A glutamate on a helix sits in the middle of this site, with a strand running nearby and a patch of nonpolar side chains between them. The target is a plasmid stabilization protein from Saprospirales, possibly one domain of it, and the binder is a nanobody. All structures and outcomes here are computed, not measured.

Target: MEPTYQIVLSSGAQQNLRDIYDYLHDHVSLETAEHVKEGLEAAIARLSQSPEANGLLKGHSSSIVYRRVLKWSYRIIFTIEEKQLIVVVIRVDNQKMSPSSLENLP

Starting nanobody: EVQLVESGGGLVQPGGSLRLSCAASGYTFRSYSMGWYRQAPGKGREFVAAISSRGNTDYADSVKGRFTISRDNSKNTVYLQMNSLRAEDTAVYYCAAYSFFVDGRAYWGQGTQVTVSS

Co-folded model of the target and the binder:
């Protein structure tokens, strides 16, 4: 039986989502901001199932195992606490904008 | 405190229909996306359907054309109309609620059993 994981977003990841929404709302459109918000939320929610099937994040200096899911140009970066059955989403960013941002992972 | 309570499950013959309900309390229902997931014996929980706070819907390929998700914000309730049921639809069906822009976690109900058997 495969377990179902609880999903928790760090305060930083929640702020990432708000910044993405605000940027799109202000510079593109309400419709785009809502569409992206819904898609990112759905992608995060699906991490409750088989989160370990998603690829490992590469190019970071931390000894912590991070994984990522891609949705459009966005990366959802998370860790899995397998003993507690928790997925912690630590960052949501746009992979086109900041390759060096991986060096700031906790 | 967010609470989700599923109902409407039961035993039905192949080709039959059921309507599941999920009553929500303890949060501003209209600001949350809602979804249905299911878990068959010995298998992982899989996505079935979702409806956003704005009413946009999404479905697993295995249920498209047979299942319809809807919401009634005045009753704080999400529904799953299941038609043309098959044996492989047998599972515990779980309701989920999430608004990761508002709340840093997802919430789950306790589930309702659907059994499709002749």
């Amino acid at each position: 039986m495969e377990p179902t994981y609880q999903i928790v977003l760090s305060s930083g990841a929640q702020q990432n989502l708000r910044d993405i929404y605000d940027y799109l709302h202000d510079h593109v459109s309400l419709e785009t901001a809502e569409h992206v918000k819904e898609g990112l939320e759905a992608a995060i929610a699906r991490l409750s199932q088989s989160p370990e099937a998603n690829g490992l994040l590469k190019g970071h200096s931390s000894s912590i195992v991070y994984r990522r899911v891609l949705k459009w140009s966005y990366r959802i970066i998370f860790t899995i606490e397998e003993k507690q059955l928790i997925v912690v989403v630590i960052r949501v960013d746009n992979q086109k904008m900041s390759p060096s941002s991986l060096e700031n992972l906790p | 405190e967010v609470q989700l309570v599923e109902s409407g499950g039961g035993l039905v013959q192949p080709g039959g229909s059921l309507r599941l309900s999920c009553a929500a309390s303890g949060y501003t229902f209209r600001s949350y996306s809602m979804g249905w997931y299911r878990q068959a014996p010995g298998k992982g929980r899989e996505f079935v359907a979702a409806i956003s706070s704005r009413g946009n819907t999404d479905y697993a390929d295995s249920v498209k054309g047979r299942f319809t998700i809807s919401r009634d914000n005045s009753k704080n309730t999400v529904y799953l109309q299941m038609n043309s049921l098959r044996a492989e639809d047998t599972a515990v069906y779980y309701c989920a609620a999430y608004s990761f822009f508002v709340d840093g976690r997802a919430y789950w109900g306790q589930g309702t059993q659907v059994t499709v058997s002749s």

Numbering runs sequentially along each chain, not by an antibody scheme. The central glutamate is target Glu41. The nanobody's CDR3 loop lies across it, CDR2 meets target Glu38, and the framework reaches the target's N-terminus. Each candidate changes the nanobody and is compared with the parent sequence, the best design so far.

## Candidate 1: S99F

Ser99 in CDR3 only grazes target Glu41. What does an aromatic ring do here?

Prediction: The change is harmless but brings no gain, and is set aside. Phe99 finds no steady partner, and neighbouring Phe100 loses its backbone hydrogen bond to Glu41 as contacts shift elsewhere.

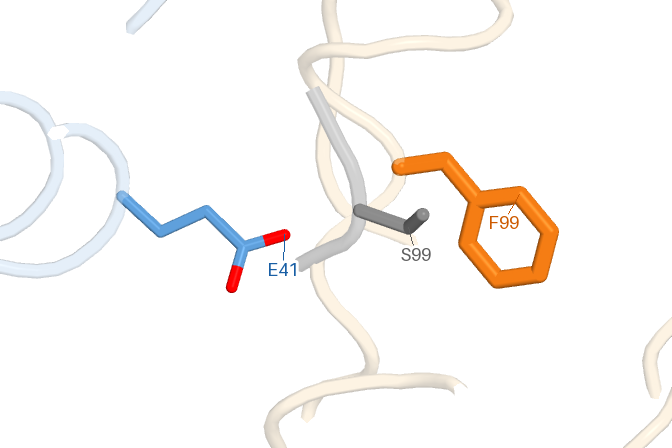
S99F beside target Glu41, with the old side chain gray, the new one orange and target residues blue. Only one of the repeated predictions is pictured each time, with dashes for its possible hydrogen bonds; a bond that most other predictions lack is treated as absent in the text.

## Candidate 2: S99N

What if the same serine, at the edge of target Glu41, becomes an amide?

Prediction: S99N is helpful and joins the parent sequence. Asn99 lightly touches target Lys37 and Glu41, and the Phe100 backbone gains a hydrogen bond to target Gln14. A small polar group may suit these charged neighbours and settle the loop.

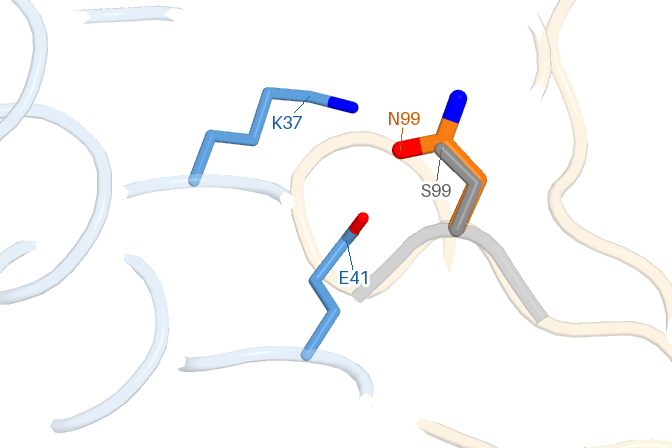
S99N with target Lys37 and Glu41.

## Candidate 3: S52H/F101W/A106W

Ser52 hydrogen-bonds to target Glu38, Phe101 rests against target Leu17, Arg18, Tyr21, Lys37 and Glu41, and Ala106 pairs backbones with target Ile7. How do three larger side chains fare?

Prediction: Together they are very harmful, leaving no reliable model of the complex. Crowding is plausible, but no single change can be blamed.

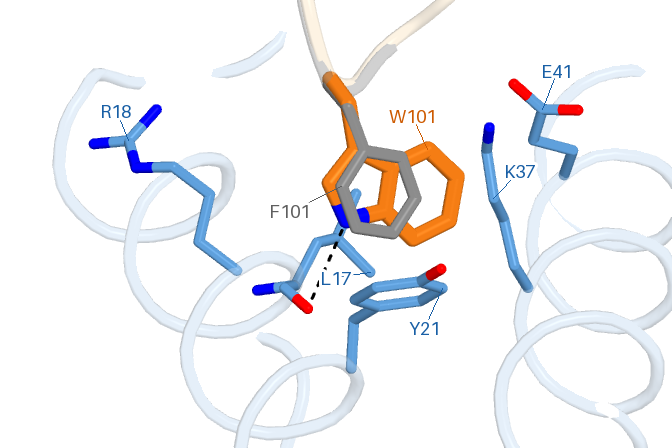
F101W with target Leu17, Arg18, Tyr21, Lys37 and Glu41.

## Candidate 4: Y98W

Tyr98 in CDR3 lies against target Glu41 and Ala45. What follows from a wider ring?

Prediction: This change is harmful. Trp98 keeps only Ala45, while two framework contacts and the backbone pairing with target Ile7 disappear. The indole may nudge the nanobody out of position.

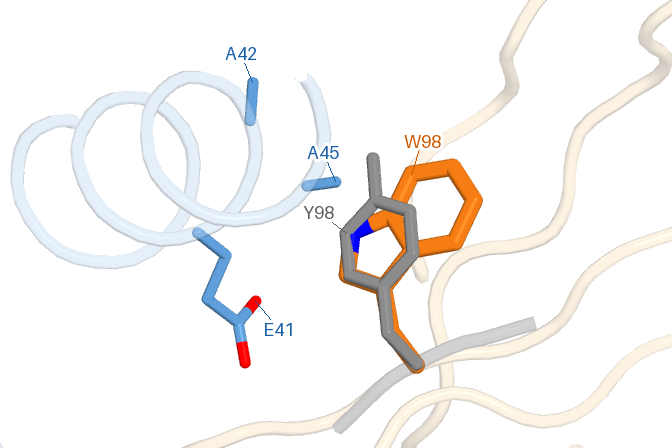
Y98W with target Glu41, Ala42 and Ala45.

## Candidate 5: S52N/N56Q/F101W

Ser52 and Asn56 in CDR2 both hydrogen-bond to target Glu38, and Phe101 sits by target Leu17 and Tyr21. What happens when all three grow?

Prediction: The set is strongly harmful, and the nanobody cannot be placed with confidence. Like candidate 3, it alters both Ser52 and Phe101, so their effects remain entangled.

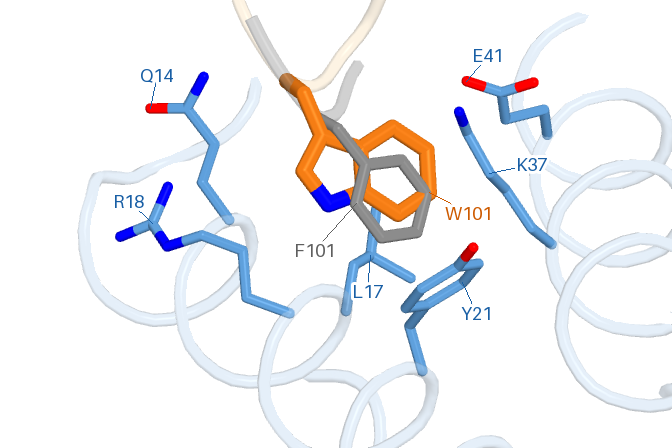
F101W with target Gln14, Leu17, Arg18, Tyr21, Lys37 and Glu41.

## Candidate 6: D103Y

Asp103 in CDR3 just brushes target Gln14. How does tyrosine compare?

Prediction: It is harmful. Tyr103 makes no closer contact, and backbone hydrogen bonds to target Gln14, Ile7 and Gln49 are lost elsewhere. The ring may disturb the loop's shape.

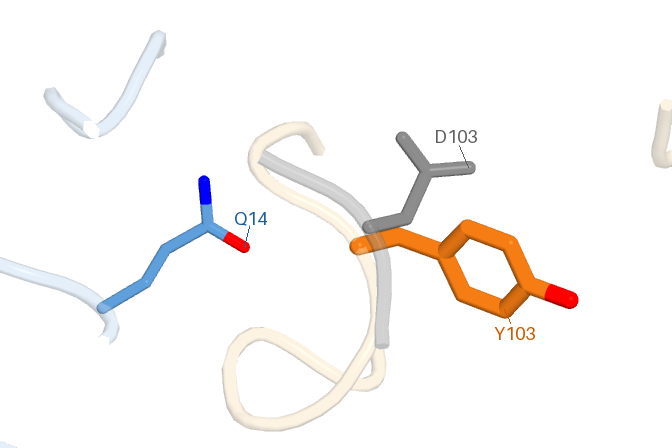
D103Y beside target Gln14.

## Candidate 7: N56R

Asn56 hydrogen-bonds to target Glu38. What does a positive charge do opposite this acid?

Prediction: The swap is neutral, so Asn56 stays. Arg56 forms a salt bridge with Glu38 and a hydrogen bond with target His35. The cost of ordering a long, flexible side chain may cancel these gains.

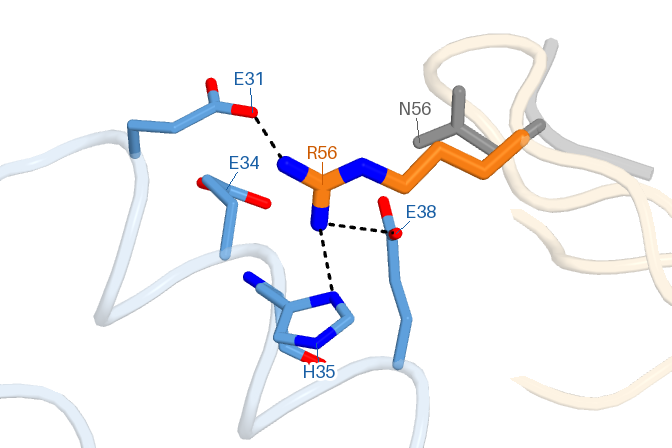
N56R with target Glu31, Glu34, His35 and Glu38.

## Candidate 8: N56F/F100W/D103S

Asn56 bonds to target Glu38, Phe100 nestles among target Ile7, Leu9, Glu41, Ile44 and Ala45, and Asp103 skims target Gln14. What comes of two bigger side chains and one smaller?

Prediction: The combination is very harmful and yields no dependable complex. Phenylalanine cannot replace Asn56's hydrogen bond, though that may be only part of the cause.

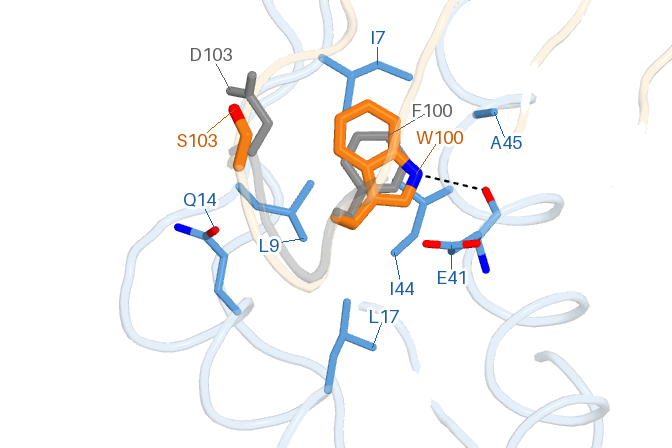
F100W/D103S with target Ile7, Leu9, Gln14, Leu17, Glu41, Ile44 and Ala45.

## Candidate 9: F100V

Phe100 occupies the largely nonpolar pocket between target Ile7 and Leu9 on the strand and Ile44 and Ala45 on the helix. How does a smaller hydrophobic residue fare?

Prediction: This one change is severely harmful, and no credible binding arrangement emerges. Valine is probably too short to fill the pocket, which suggests that the ring anchors the interface.

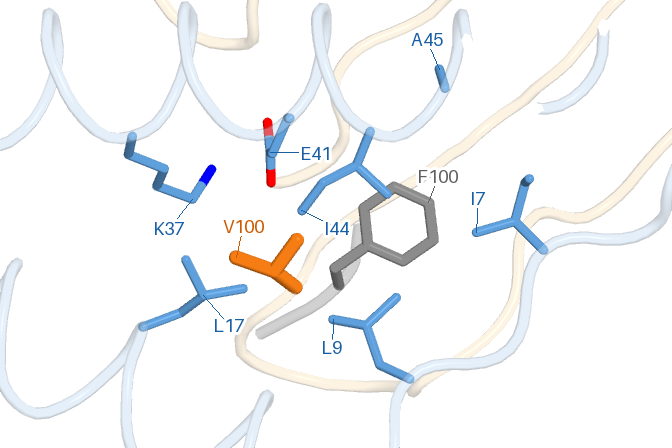
F100V with target Ile7, Leu9, Leu17, Lys37, Glu41, Ile44 and Ala45.

## Candidate 10: F100W

Phe100 also makes backbone hydrogen bonds to target Gln14 and Glu41. What about tryptophan in its pocket?

Prediction: Tryptophan is harmful, though less so than valine. It touches the same pocket residues but loses both bonds, and new bonds from binder Ser33 and Val102 come with further losses elsewhere. The pocket seems sized for phenylalanine.

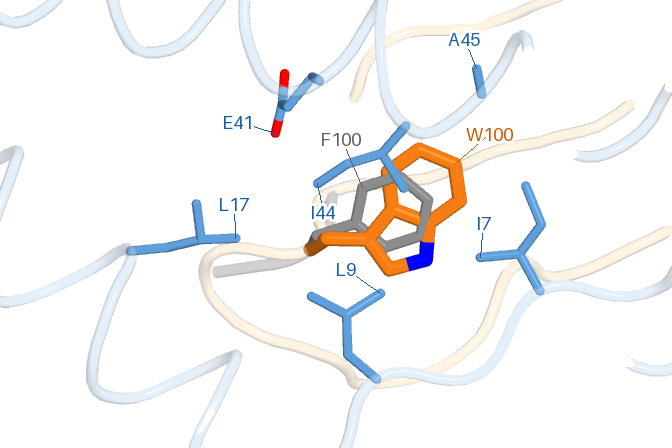
F100W with target Ile7, Leu9, Leu17, Glu41, Ile44 and Ala45.

## Candidate 11: F101M/D103T/A106I

Phe101 lies by target Leu17, Arg18, Tyr21, Lys37 and Glu41, Asp103 grazes target Gln14, and Ala106 meets target Ile7 through its backbone. What does this reshaping of CDR3 do?

Prediction: The trio is helpful and is carried forward. Met101 keeps those neighbours except Glu41, the Thr103 backbone bonds to Gln14, and Ile106 presses against target Ile7 and Ala45. Extra nonpolar contact may contribute, but the credit belongs to the set.

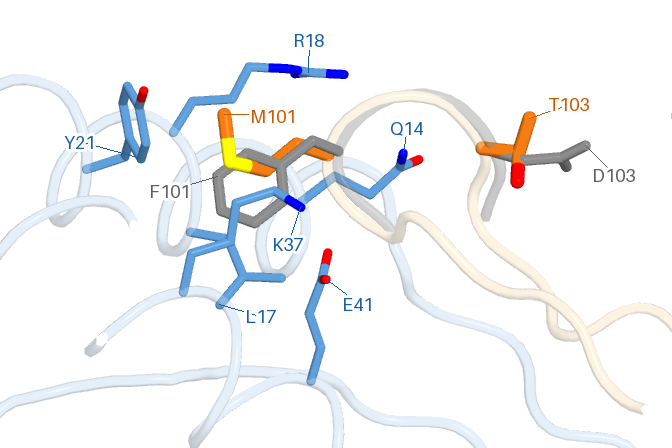
F101M/D103T with target Gln14, Leu17, Arg18, Tyr21, Lys37 and Glu41.

## Candidate 12: M101S/R105K/I106P

Met101 rests by target Leu17 and Tyr21, Arg105 brushes target Gln6 and Ile7, and Ile106 covers target Ile7 and Ala45. How do serine, lysine and proline compare?

Prediction: They are very harmful together, and the complex becomes uncertain. Serine offers little nonpolar surface and proline constrains the backbone beside the target's strand, so either could be responsible.

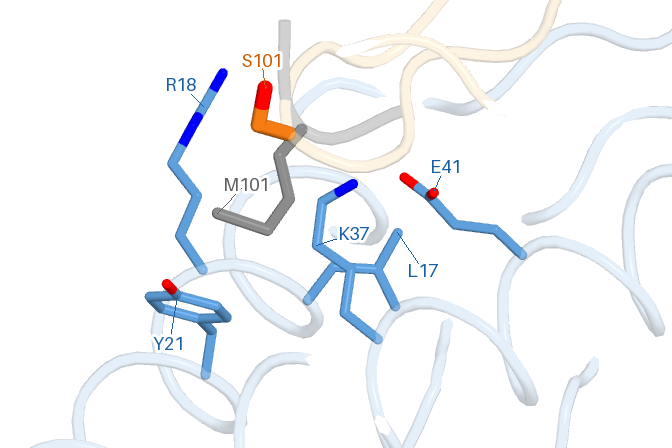
M101S, laid onto the earlier design's pose, with target Leu17, Arg18, Tyr21, Lys37 and Glu41.

## Candidate 13: N56R

Asn56 still hydrogen-bonds to target Glu38. What does arginine do in the current parent sequence?

Prediction: Here it is harmful. The salt bridge forms again, but without the contact to target His35. In neither setting does the charge pair appear to improve on asparagine's short hydrogen bond.

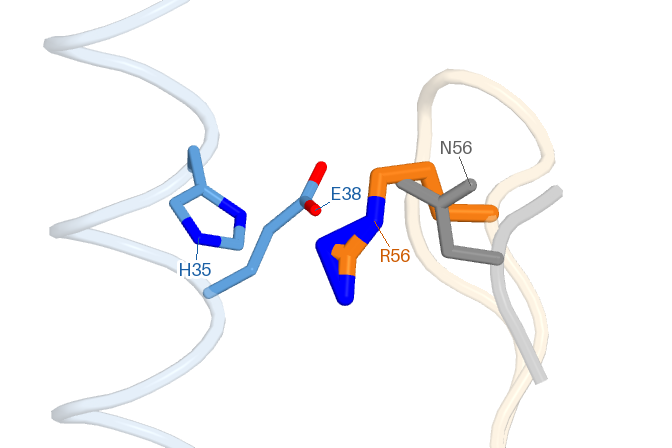
N56R with target His35 and Glu38.

## Candidate 14: R54S/T57I/R105L

In CDR2, Arg54 leans on target Glu34 and Thr57 has no steady partner, while Arg105 skims the target's strand. What follows from replacing all three?

Prediction: The result is harmful. Ser54 hydrogen-bonds to target Glu38 but leaves Glu34, Ile57 finds no partner, and Leu105 grazes target Ile7 and Val8. Removing a positive charge beside the acidic helix may be the cost.

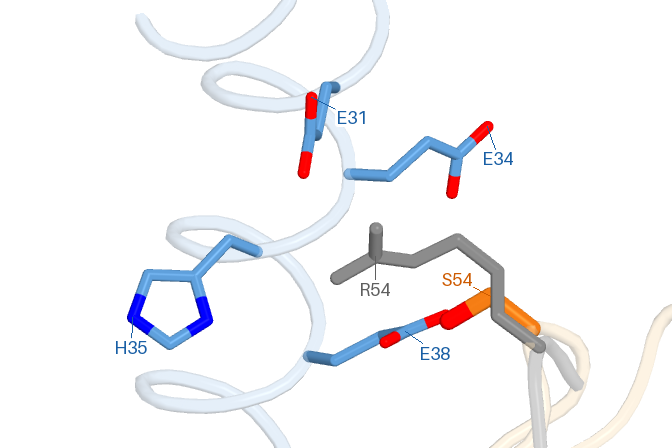
R54S with target Glu31, Glu34, His35 and Glu38.

## Candidate 15: F100W/M101Y/V102G

Phe100 fills its pocket, Met101 lies by target Leu17 and Tyr21, and Val102 brushes target Gln14. What do two larger rings and a glycine do?

Prediction: These changes are strongly harmful, with no trustworthy placement of the nanobody. F100W is already unfavourable alone, and added bulk or a looser backbone may compound it.

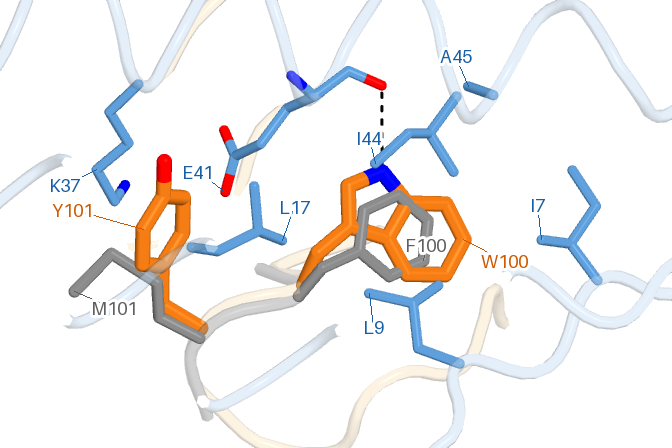
F100W/M101Y with target Ile7, Leu9, Leu17, Lys37, Glu41, Ile44 and Ala45.

## Candidate 16: V102K

Val102 makes only a glancing contact with target Gln14. How does lysine fare?

Prediction: Lysine is helpful and enters the parent sequence. It too only grazes Gln14. Elsewhere, Arg54 gains contact with target Glu38, Tyr98 with target Ala42, and the Met101 backbone with target Glu41, while Thr103 loses its Gln14 bond. Lysine's own contacts do not explain the gain.

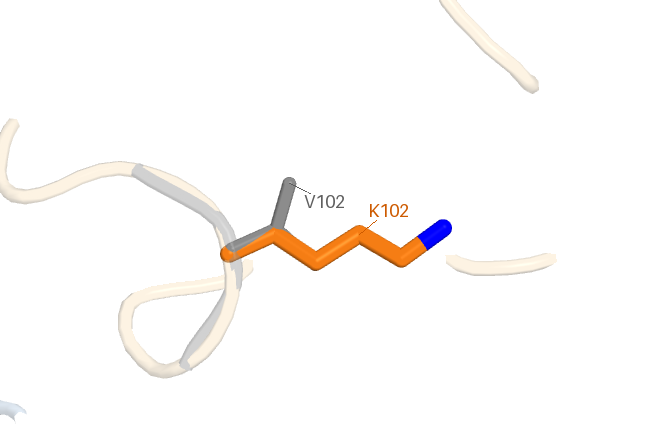
V102K, with no target residue close enough to be drawn.

## Candidate 17: S53A/D58E/R105L

Ser53 brushes target Glu38, Asp58 forms a salt bridge with target Arg46, and Arg105 skims target Gln6, Ile7 and Val8. What is their combined effect when changed?

Prediction: The set is helpful and becomes part of the parent sequence. Ala53 remains peripheral, Glu58 loses the salt bridge, and Leu105 settles against Val8. That nonpolar pairing may help, but R105L also appears in candidate 14 and is never tested alone.

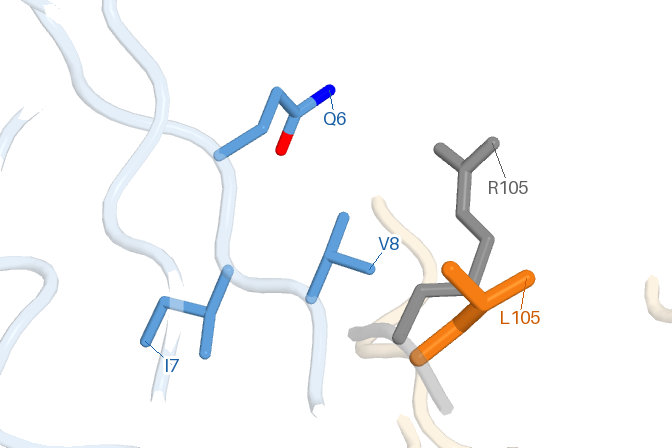
R105L with target Gln6, Ile7 and Val8.

## Candidate 18: Y98H

Tyr98 now covers target Glu41, Ala42 and Ala45. What does a smaller ring do?

Prediction: Histidine is harmless, with no advantage, so tyrosine stays. His98 keeps Glu41 and Ala45 but not Ala42. The position seems to tolerate a smaller ring more readily than a larger one.

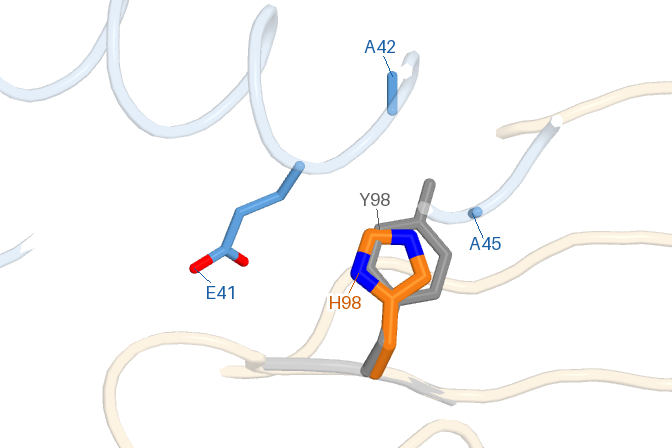
Y98H with target Glu41, Ala42 and Ala45.

## Candidate 19: S52Y/R54N/L105W

Ser52 hydrogen-bonds to target Glu38, Arg54 contacts target Glu34 and Glu38, and Leu105 rests on target Val8. How do these replacements compare?

Prediction: Jointly they are very harmful. Tyr52 touches Glu38 and target Ala42 without the hydrogen bond, Asn54 scarcely reaches Glu38, and Trp105 stays on Val8. Framework bonds to target Thr4 and Ala45 also vanish. A weakened hold on Glu38 is one likely cause.

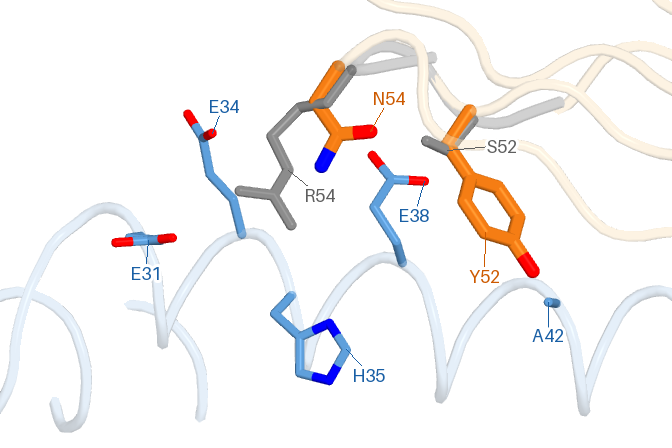
R54N/S52Y with target Glu31, Glu34, His35, Glu38 and Ala42.

## What the target wants

The best design is candidate 17, which carries S53A/D58E/S99N/F101M/V102K/D103T/R105L/A106I. It is predicted to be far better than the start, with a confidently modelled interface.

Final nanobody: EVQLVESGGGLVQPGGSLRLSCAASGYTFRSYSMGWYRQAPGKGREFVAAISARGNTEYADSVKGRFTISRDNSKNTVYLQMNSLRAEDTAVYYCAAYNFMKTGLIYWGQGTQVTVSS

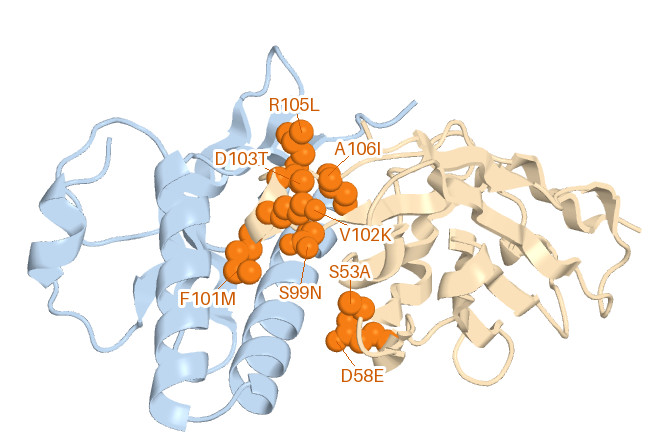
The final complex, with the target pale blue, the binder pale orange and side chains that differ from the start as orange spheres.

The predictions favor a CDR3 anchored by Phe100 in the pocket of target Ile7, Leu9, Ile44 and Ala45. Around it they favor medium-sized nonpolar side chains, although these arrive in groups: Met101 by target Leu17 and Tyr21, Leu105 on target Val8, and Ile106 on target Ile7 and Ala45. Tyrosine or histidine suits position 98, asparagine at 99 bonds to target Lys37, and lysine is preferred to valine at 102. The Gly104 backbone pairs with target Leu9.

In CDR2, they favor compact hydrogen-bonding residues, Ser52 and Asn56, at target Glu38, with Arg54 alongside. Framework Tyr37, Gln39, Phe47 and Trp108 extend the interface to the target's N-terminus and the end of the helix.

The predictions argue against resizing Phe100, adding bulk at 98 or 103, and counting on a salt bridge at 56. Every set that replaces Ser52 or puts tryptophan at 101 also fares badly, though neither change is tested alone.